# A nanobody against a bacterial DUF3764 protein, change by change

Our story began with a glutamate, a negative charge on a helical stretch of the target, right beside a largely hydrophobic patch. That target was a bacterial DUF3764 domain-containing protein, and the binder was a nanobody. The structures and binding outcomes here were all computed predictions, not measured results.

The target sequence: MHCMSVTSVIKVKINVPFSQWAKDFDSELAAERHFEFGIKPLFRGVSTTDPSEIMIIHQHPEGAAGQFMGKYGEWIASHGVLLETAEVSEWSA

The starting nanobody: QVQLQESGGGLVQPGSSLRLSCAASGFTSKIKSSNWVRQAPGKGPEWVSHILRPWGYTNYATSVKGRFSISRDNPSKTLYLQMNSLRPEDSAVYYCAARTRGVADYTLSSFDYRGQGTQVTVSS

A model of the two together, with the target as the first chain:
């Protein structure tokens, strides 16, 4: 009742190759940090027309993505993510 | 059209705190980032902090991290900069600045809107 699950769709630019970013995203440390906030990765991919643009889809409790970014945003940026370019929408079912 | 107006500057002693405000008016729904930029006499502009529309993500220049805190009150359309443990090197005119595009470019020309600035002077 109180922690509704939402889906976040994120499009953002990276300044490293997708394969390098994806290794960080798929890492055991990333999985641990996602789990800390109840974040379930559903998708990560790269644009077929712009190799610097990625899409991430997460399912998480409402508010958890903001808390995750508050704690780990600098760590995310250190993987080449240009956070200023992020476009985020949240969805419920 | 967005108009930005800063306030809260003044003359303080080292170690003091100040809270700057930036009131926004007009059509603010397309703003992607709200920023503080400062300029000391004879120096170029220095980006201080921002808050991004996604997640309310905040970041700070290394020189102020741990001492300054940015926040935004959405109902009043007001951006704040809480400045603690002020040092003489923090003396500058502080501007709030806003951008409608999500780009990683901190030059003054990258901001679509900027206020007139508020003077902060930290004298020993």
């Amino acid at each position: 009742m109180h922690c509704m699950s939402v889906t976040s769709v994120i499009k953002v630019k990276i300044n490293v190759p997708f394969s390098q970013w994806a290794k960080d995203f798929d890492s055991e440390l990333a999985a641990e940090r996602h789990f800390e906030f109840g974040i379930k990765p559903l998708f990560r991919g790269v644009s077929t027309t712009d190799p610097s643009e990625i899409m991430i889809i997460h399912q998480h409790p409402e508010g958890a993505a903001g808390q995750f970014m508050g704690k780990y945003g600098e760590w995310i940026a250190s993987h080449g993510v240009l956070l200023e370019t992020a476009e985020v929408s949240e969805w419920s079912a | 059209q967005v108009q930005l107006q800063e306030s809260g500057g003044g003359l303080v002693q080292p170690g003091s705190s100040l809270r700057l405000s930036c009131a926004a008016s007009g059509f603010t729904s397309k703003i992607k980032s709200s920023n503080w930029v400062r300029q000391a006499p004879g120096k170029g502009p220095e980006w201080v902090s921002h808050i991004l529309r996604p997640w309310g993500y905040t970041n700070y220049a290394t020189s102020v991290k741990g001492r300054f805190s940015i926040s935004r009150d959405n109902p009043s359309k007001t951006l704040y900069l809480q400045m603690n443990s002020l040092r003489p090197e923090d003396s500058a005119v502080y501007y709030c600045a806003a951008r409608t595009r999500g780009v990683a470019d901190y030059t003054l020309s990258s901001f679509d809107y900027r206020g007139q600035g508020t003077q902060v002077t930290v004298s020993s």

With each chain numbered sequentially, rather than by an antibody scheme, our glutamate was Glu84. The binder met it with His50 of CDR2 and Tyr106 of CDR3. Next door, CDR2 laid Leu52, Pro54, Trp55 and Tyr57 across the patch, while framework Lys65 formed a salt bridge with target Glu74. Each trial altered the best binder so far, the incumbent, and was judged against it.

## Trial 1: Pro54Tyr + Tyr106Arg

The calculation had no real preference between Pro54Tyr + Tyr106Arg and the start, which stayed the incumbent. Tyr54 kept proline's contacts with target Ala86 and Val88 and added a hydrogen bond to Glu87. At target Glu84, Arg106 replaced a hydrogen bond with a salt bridge, and binder His50 gained a hydrogen bond. Binder Tyr57, however, left target Met69, perhaps offsetting those gains.

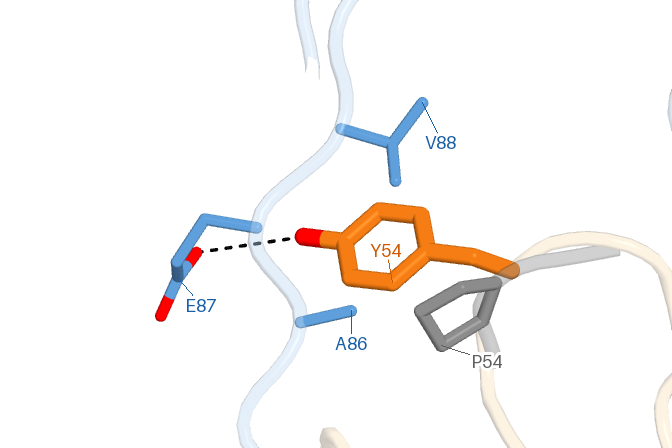
Pro54Tyr beside target Ala86, Glu87 and Val88, with the old side chain gray, the new one orange and target residues blue. In every panel, a dashed line is a polar contact in that particular model; the text follows the consensus of the predictions, so the two can differ.

## Trial 2: Leu52Gly + Trp55Pro + Ala104Asp

Leu52Gly + Trp55Pro + Ala104Asp was strongly disfavored, and gave no reliable complex. Leu52 had rested on target Leu83 and Glu84, while Trp55 had covered target Ile10, Ala65, Gly66, Met69, Ala86 and Val88. Stripping that cover and putting an acid near Glu84 could both have hurt.

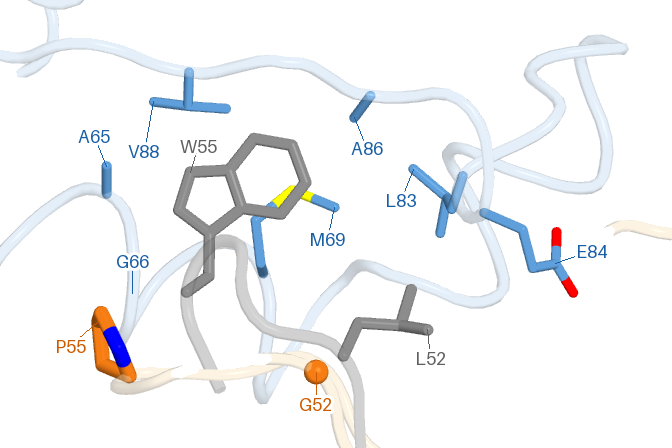
Trp55Pro and Leu52Gly, overlaid on the earlier pose, near target Met69, Leu83, Glu84 and Val88.

## Trial 3: Gly102Leu + Val103Leu

In CDR3, Gly102Leu + Val103Leu was heavily disfavored. Both original residues had only grazed target Glu84, with Gly102 also brushing target Thr85. The variant could not be placed with confidence, so we could only infer that this polar edge had little room for larger, greasy side chains.

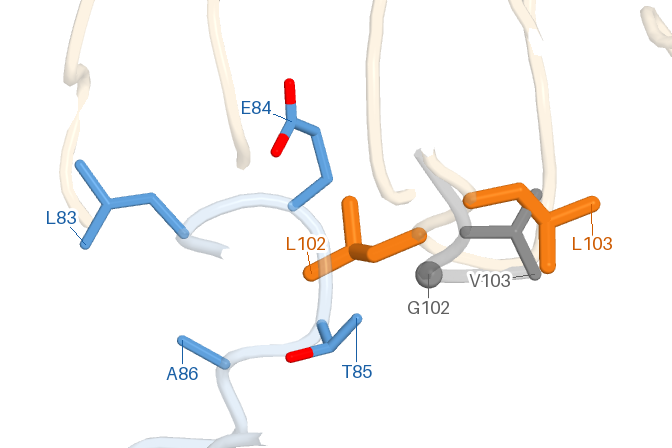
Gly102Leu and Val103Leu, overlaid on the earlier pose, with target Leu83 through Ala86.

## Trial 4: Val103Arg + Ala104Tyr

With Val103Arg + Ala104Tyr, the calculation favored the incumbent by a wide margin. Both positions had made glancing contact with target Glu84, so you might have expected arginine to find a partner. Yet no dependable binding mode emerged. Added bulk may have disturbed the loop, though the contacts did not settle the cause.

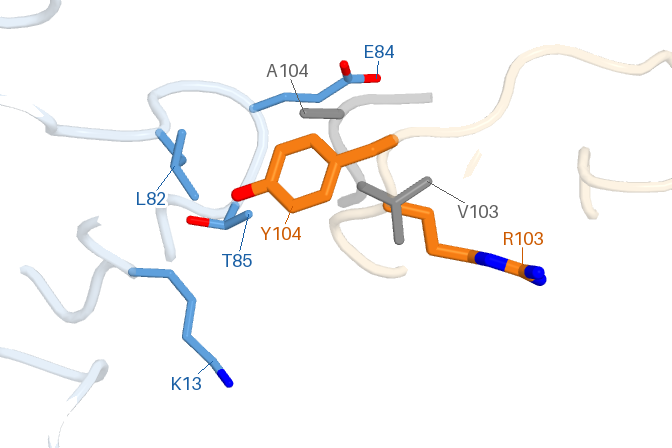
Ala104Tyr and Val103Arg with target Lys13, Leu82, Glu84 and Thr85.

## Trial 5: His50Gln + Tyr57Asp + Val103Ala

His50Gln + Tyr57Asp + Val103Ala was sharply disfavored, leaving the binder's placement uncertain. Tyr57 had lain against target Met69, Gly73 and Leu83, a nonpolar surface ill suited to a short, charged aspartate. But His50 had leaned on target Glu84, which Val103 also skimmed, so no single change could take the blame.

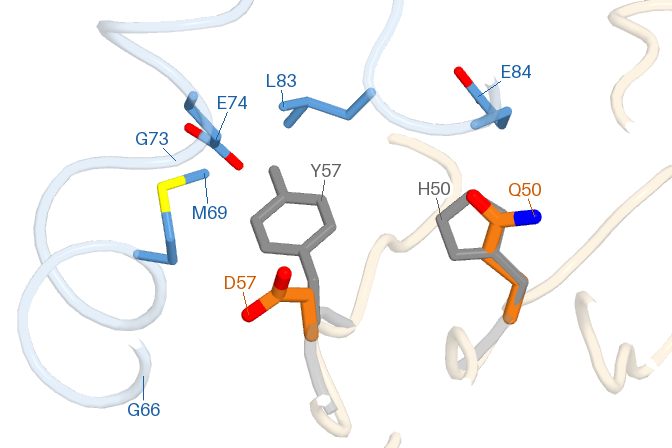
Tyr57Asp and His50Gln, overlaid on the earlier pose, near target Met69, Gly73, Leu83 and Glu84.

## Trial 6: Trp55Ile + Asn59Tyr + Ala104Gln

Next came Trp55Ile + Asn59Tyr + Ala104Gln, which the calculation strongly disfavored and could not position reliably. Asn59 had scarcely reached target Glu74, and Ala104 was just as marginal at target Glu84. Suspicion therefore fell on isoleucine, hydrophobic but much smaller than tryptophan, although this trial did not isolate it.

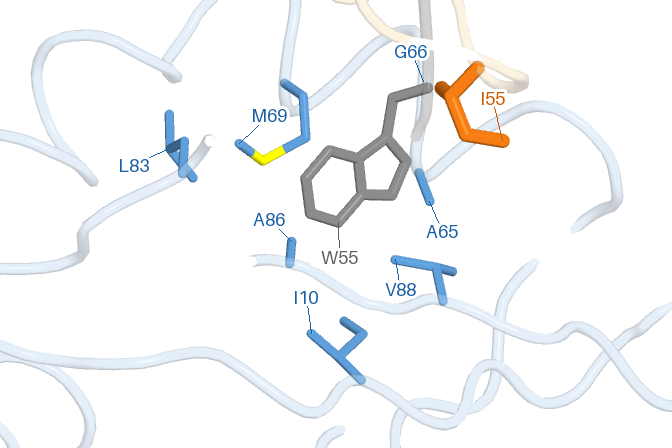
Trp55Ile, overlaid on the earlier pose, among target Ile10, Ala65, Met69, Ala86 and Val88.

## Trial 7: Asn59Lys + Gly102Ser + Val103Asn

Asn59Lys + Gly102Ser + Val103Asn was neither favored nor disfavored, and was not kept. In CDR2, Lys59 formed a salt bridge with target Glu84. Ser102 settled against target Thr85, while Asn103 stayed at the fringe of the interface. These polar side chains were tolerated, but their contacts may only have repaid the cost of shedding water.

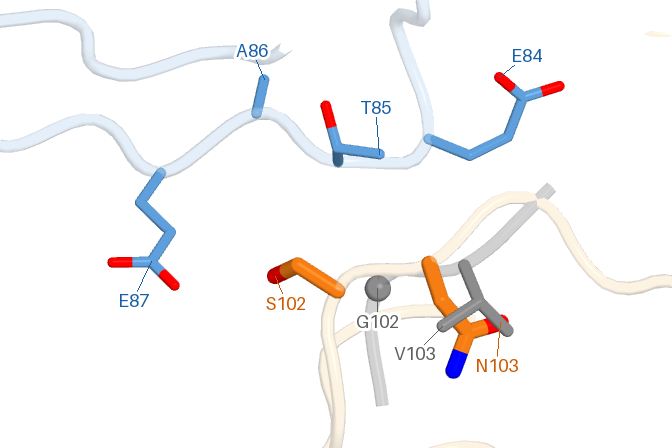
Gly102Ser and Val103Asn alongside target Glu84 through Glu87.

## Trial 8: Pro54Gly + Tyr57Pro

Back in CDR2, Pro54Gly + Tyr57Pro was greatly disfavored, with no trustworthy complex to inspect. The pair removed the proline that touched target Ala86 and Val88 and the aromatic ring over target Met69, Gly73 and Leu83. Because glycine loosens a backbone and proline restricts it, the loop's shape may have suffered too.

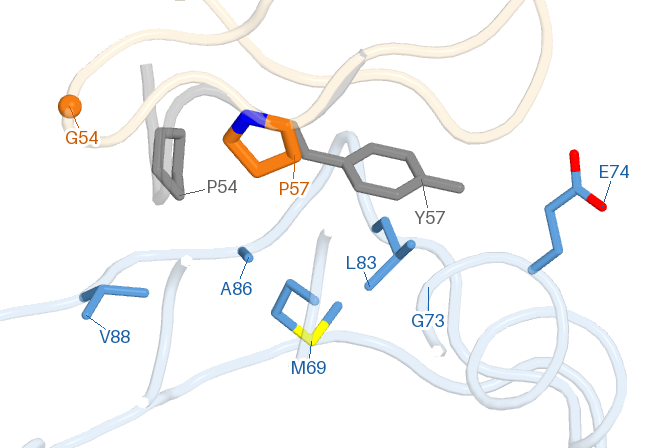
Tyr57Pro and Pro54Gly, overlaid on the earlier pose, near target Met69, Gly73, Leu83, Ala86 and Val88.

## Trial 9: Pro54Tyr

On its own, Pro54Tyr came out about level with the start, which remained the incumbent. The tyrosine again spanned target Ala86 to Val88 and hydrogen-bonded to Glu87. In exchange, binder His50 and Tyr57 lost their packing against target Glu84 and Met69, respectively. It looked like an even trade.

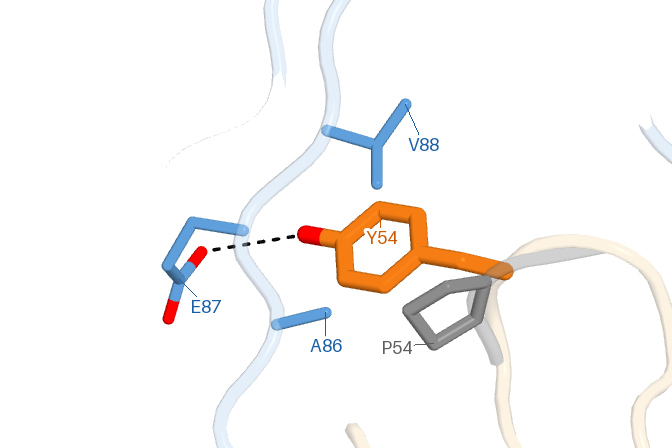
Pro54Tyr against target Ala86, Glu87 and Val88.

## Trial 10: Leu52Gly

Leu52Gly alone was strongly disfavored, and the prediction no longer settled on a convincing complex. Glycine left no side chain to cover target Leu83 and Glu84, suggesting that leucine's nonpolar bulk helped seat CDR2. This loss could have been enough to sink trial 2, whatever its companions did.

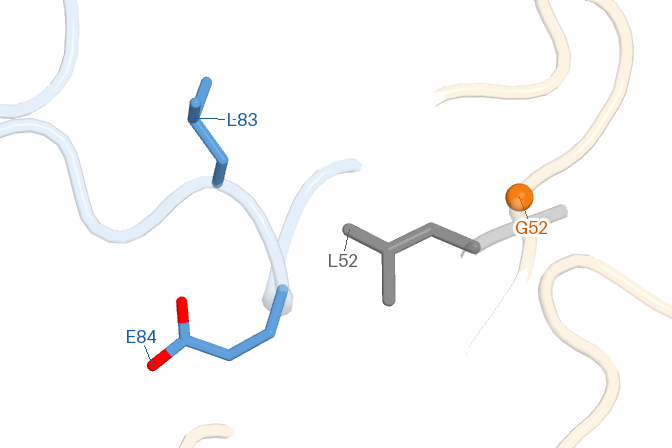
Leu52Gly next to target Leu83 and Glu84.

## Trial 11: Trp55Tyr

Trp55Tyr exchanged one aromatic residue for another, and the calculation disfavored it heavily. No credible pose remained. Tryptophan's fused rings had stretched from target Ala65, Gly66 and Met69 on a helix to Ile10 and Val88 on the strands. Tyrosine's single ring and polar tip presumably could not fill that space.

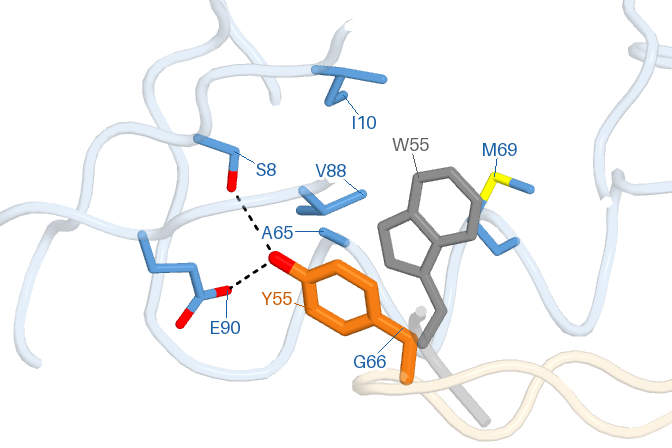
Trp55Tyr among target Ile10, Ala65, Gly66, Met69 and Val88.

## Trial 12: Pro54Tyr + Arg99Lys + Gly102Ser

Pro54Tyr + Arg99Lys + Gly102Ser was favored, and all three changes passed into a new incumbent. Tyr54 made its familiar hydrogen bond to target Glu87. Ser102 nestled against target Thr85 and Glu87, hydrogen-bonding to Glu87 and the backbone of Ala86, as a small hydroxyl side chain readily can. In CDR3, Lys99 made no persistent target contact, like the arginine before it.

The packing losses of trial 9 recurred. Since Tyr54 and Ser102 had each appeared in neutral variants, the benefit may have come from their pairing or indirectly from Lys99.

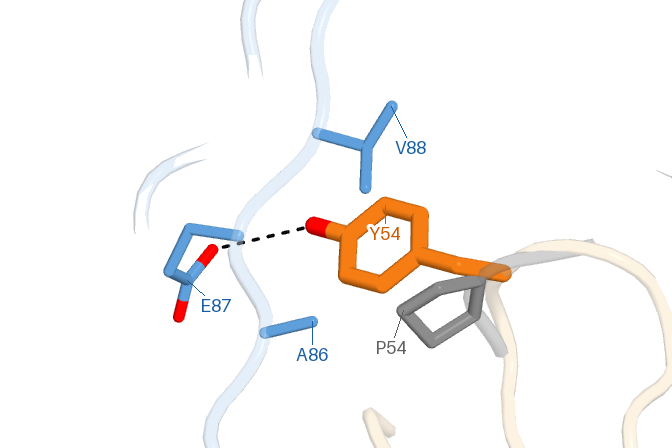
Pro54Tyr with target Ala86, Glu87 and Val88.

## Trial 13: Tyr106Arg

Tyr106Arg was favored by the calculation and carried forward. Tyrosine's hydrogen bond to target Glu84 became a salt bridge. Binder Lys99 now paired with that glutamate too, and binder His50 packed against it and hydrogen-bonded to it, although Ala104 of CDR3 drew away.

The same change had brought no net gain in trial 1, where the binder still had Arg99 and Gly102. Its value apparently depended on the surrounding loop.

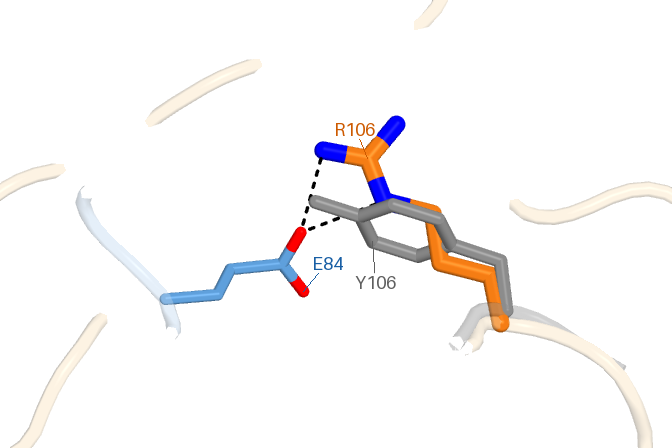
Tyr106Arg facing target Glu84.

## Trial 14: Tyr54Arg

Tyr54Arg proved strongly disfavored. Despite its positive charge, arginine did not pair with target Glu87. It gave up tyrosine's contacts there and at target Ala86, keeping only Val88. Binder Trp55 also lost target Ile10 and Ala65, and binder His50 lost its hydrogen bond to target Glu84. A long, flexible, charged side chain seemed to unsettle the neighboring packing.

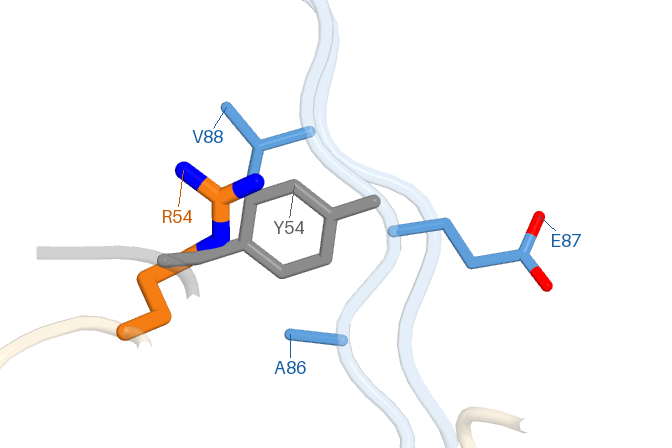
Tyr54Arg beside target Ala86, Glu87 and Val88.

## Trial 15: Arg53Lys + Tyr54Pro

Arg53Lys + Tyr54Pro was favored, and this variant became the incumbent. The restored proline sat on target Ala86 and Val88, and binder Arg106 added packing against target Glu84. Neither residue at binder position 53 held a lasting target contact.

There were losses as well. Target Glu87 lost its hydrogen bond with binder Tyr54 and its salt bridge with binder Lys32. Binder Trp55 left target Leu83, and binder Ser102 released the backbone of target Ala86. Proline may have stiffened the loop usefully, but the contacts did not explain the gain, and the two changes were not separated.

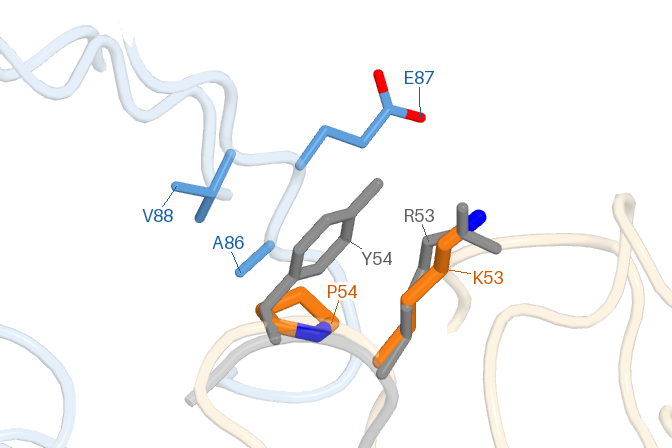
Tyr54Pro and Arg53Lys with target Ala86, Glu87 and Val88.

## Trial 16: Ser102Thr + Arg106His

Faced with Ser102Thr + Arg106His, the calculation strongly favored the incumbent. Thr102 retained serine's packing on target Thr85 and Glu87 and even hydrogen-bonded to the latter. But His106, shorter than arginine and usually neutral, hardly reached target Glu84. The salt bridge vanished, as did a backbone hydrogen bond between that glutamate and binder Val103. Histidine was the likelier culprit, though threonine's extra methyl could have contributed.

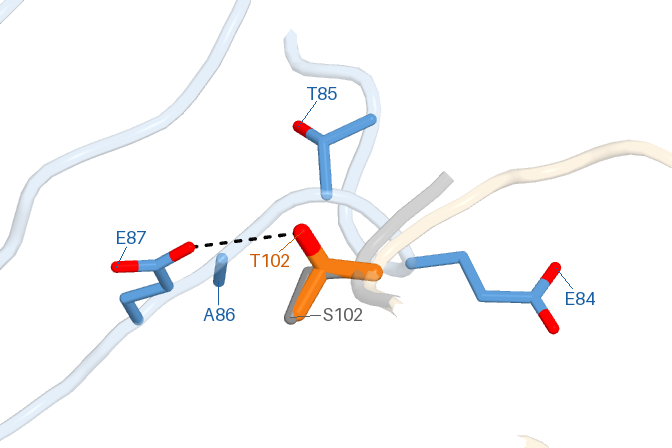
Ser102Thr alongside target Glu84 through Glu87.

## Trial 17: Pro54His + Lys99Asn

Pro54His + Lys99Asn was disfavored by a large margin. His54 touched target Ala86 and Val88 just as proline had. The short, neutral Asn99, however, lost the salt bridge to target Glu84, and binder Ala104 packed there in place of Arg106. The missing charge was a plausible cause, though losing proline's rigidity may also have mattered.

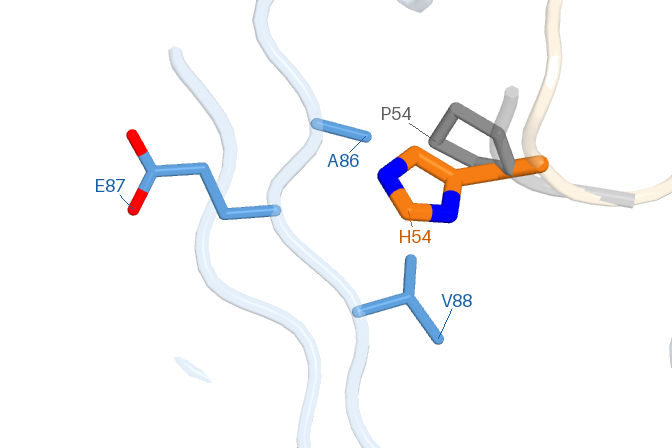
Pro54His near target Ala86, Glu87 and Val88.

## Trial 18: Ser102Gly

Ser102Gly restored the starting residue and was sharply disfavored. Packing against target Thr85 and Glu87 gave way to a faint touch on Glu84, and the binder shifted. That glutamate lost both its backbone hydrogen bond with binder Val103 and its packing with binder Arg106. The small serine appeared to hold CDR3 in register.

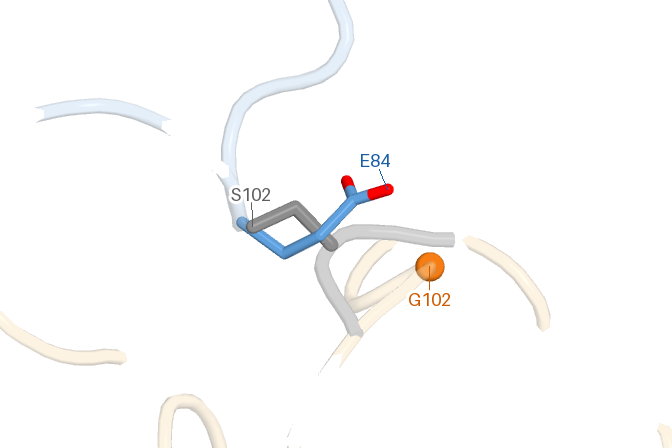
Ser102Gly near target Glu84, with the old binder overlaid on the new pose.

## Arg53Lys + Arg99Lys + Gly102Ser + Tyr106Arg

The best design overall came from trial 15. It carried these four net changes, had a confidently predicted interface, and was strongly favored over the start.

Its sequence: QVQLQESGGGLVQPGSSLRLSCAASGFTSKIKSSNWVRQAPGKGPEWVSHILKPWGYTNYATSVKGRFSISRDNPSKTLYLQMNSLRPEDSAVYYCAAKTRSVADRTLSSFDYRGQGTQVTVSS

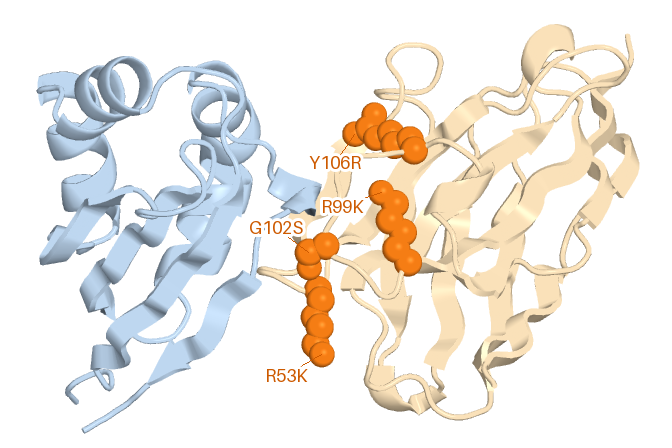
The whole final complex, with the target pale blue, the binder pale orange and side chains that differ from the start as orange spheres.

So what did this target want? Over the hydrophobic patch, the predictions favored a binder with leucine at 52 and tryptophan at 55, where even tyrosine fell far short. Binder Tyr57 extended that cover, though it was never changed alone. Position 54 accepted proline or tyrosine, with proline in the best design.

Around target Glu84, the predictions favored long, positive side chains at binder positions 99 and 106, joined by hydrogen bonds from His50 and the backbone of Val103. They also favored a small, polar serine at 102, against target Thr85 and Glu87. Binder Lys65 kept its salt bridge to target Glu74 but was never tested.

The things to avoid, by these calculations, were shrinking the binder's hydrophobic CDR2 residues, putting arginine at 54, crowding positions 102 to 104 with bulky side chains, and returning 102 to glycine. Positive charge near a glutamate was no guarantee of better predicted binding: it seemed to help only when the surrounding loop supported it.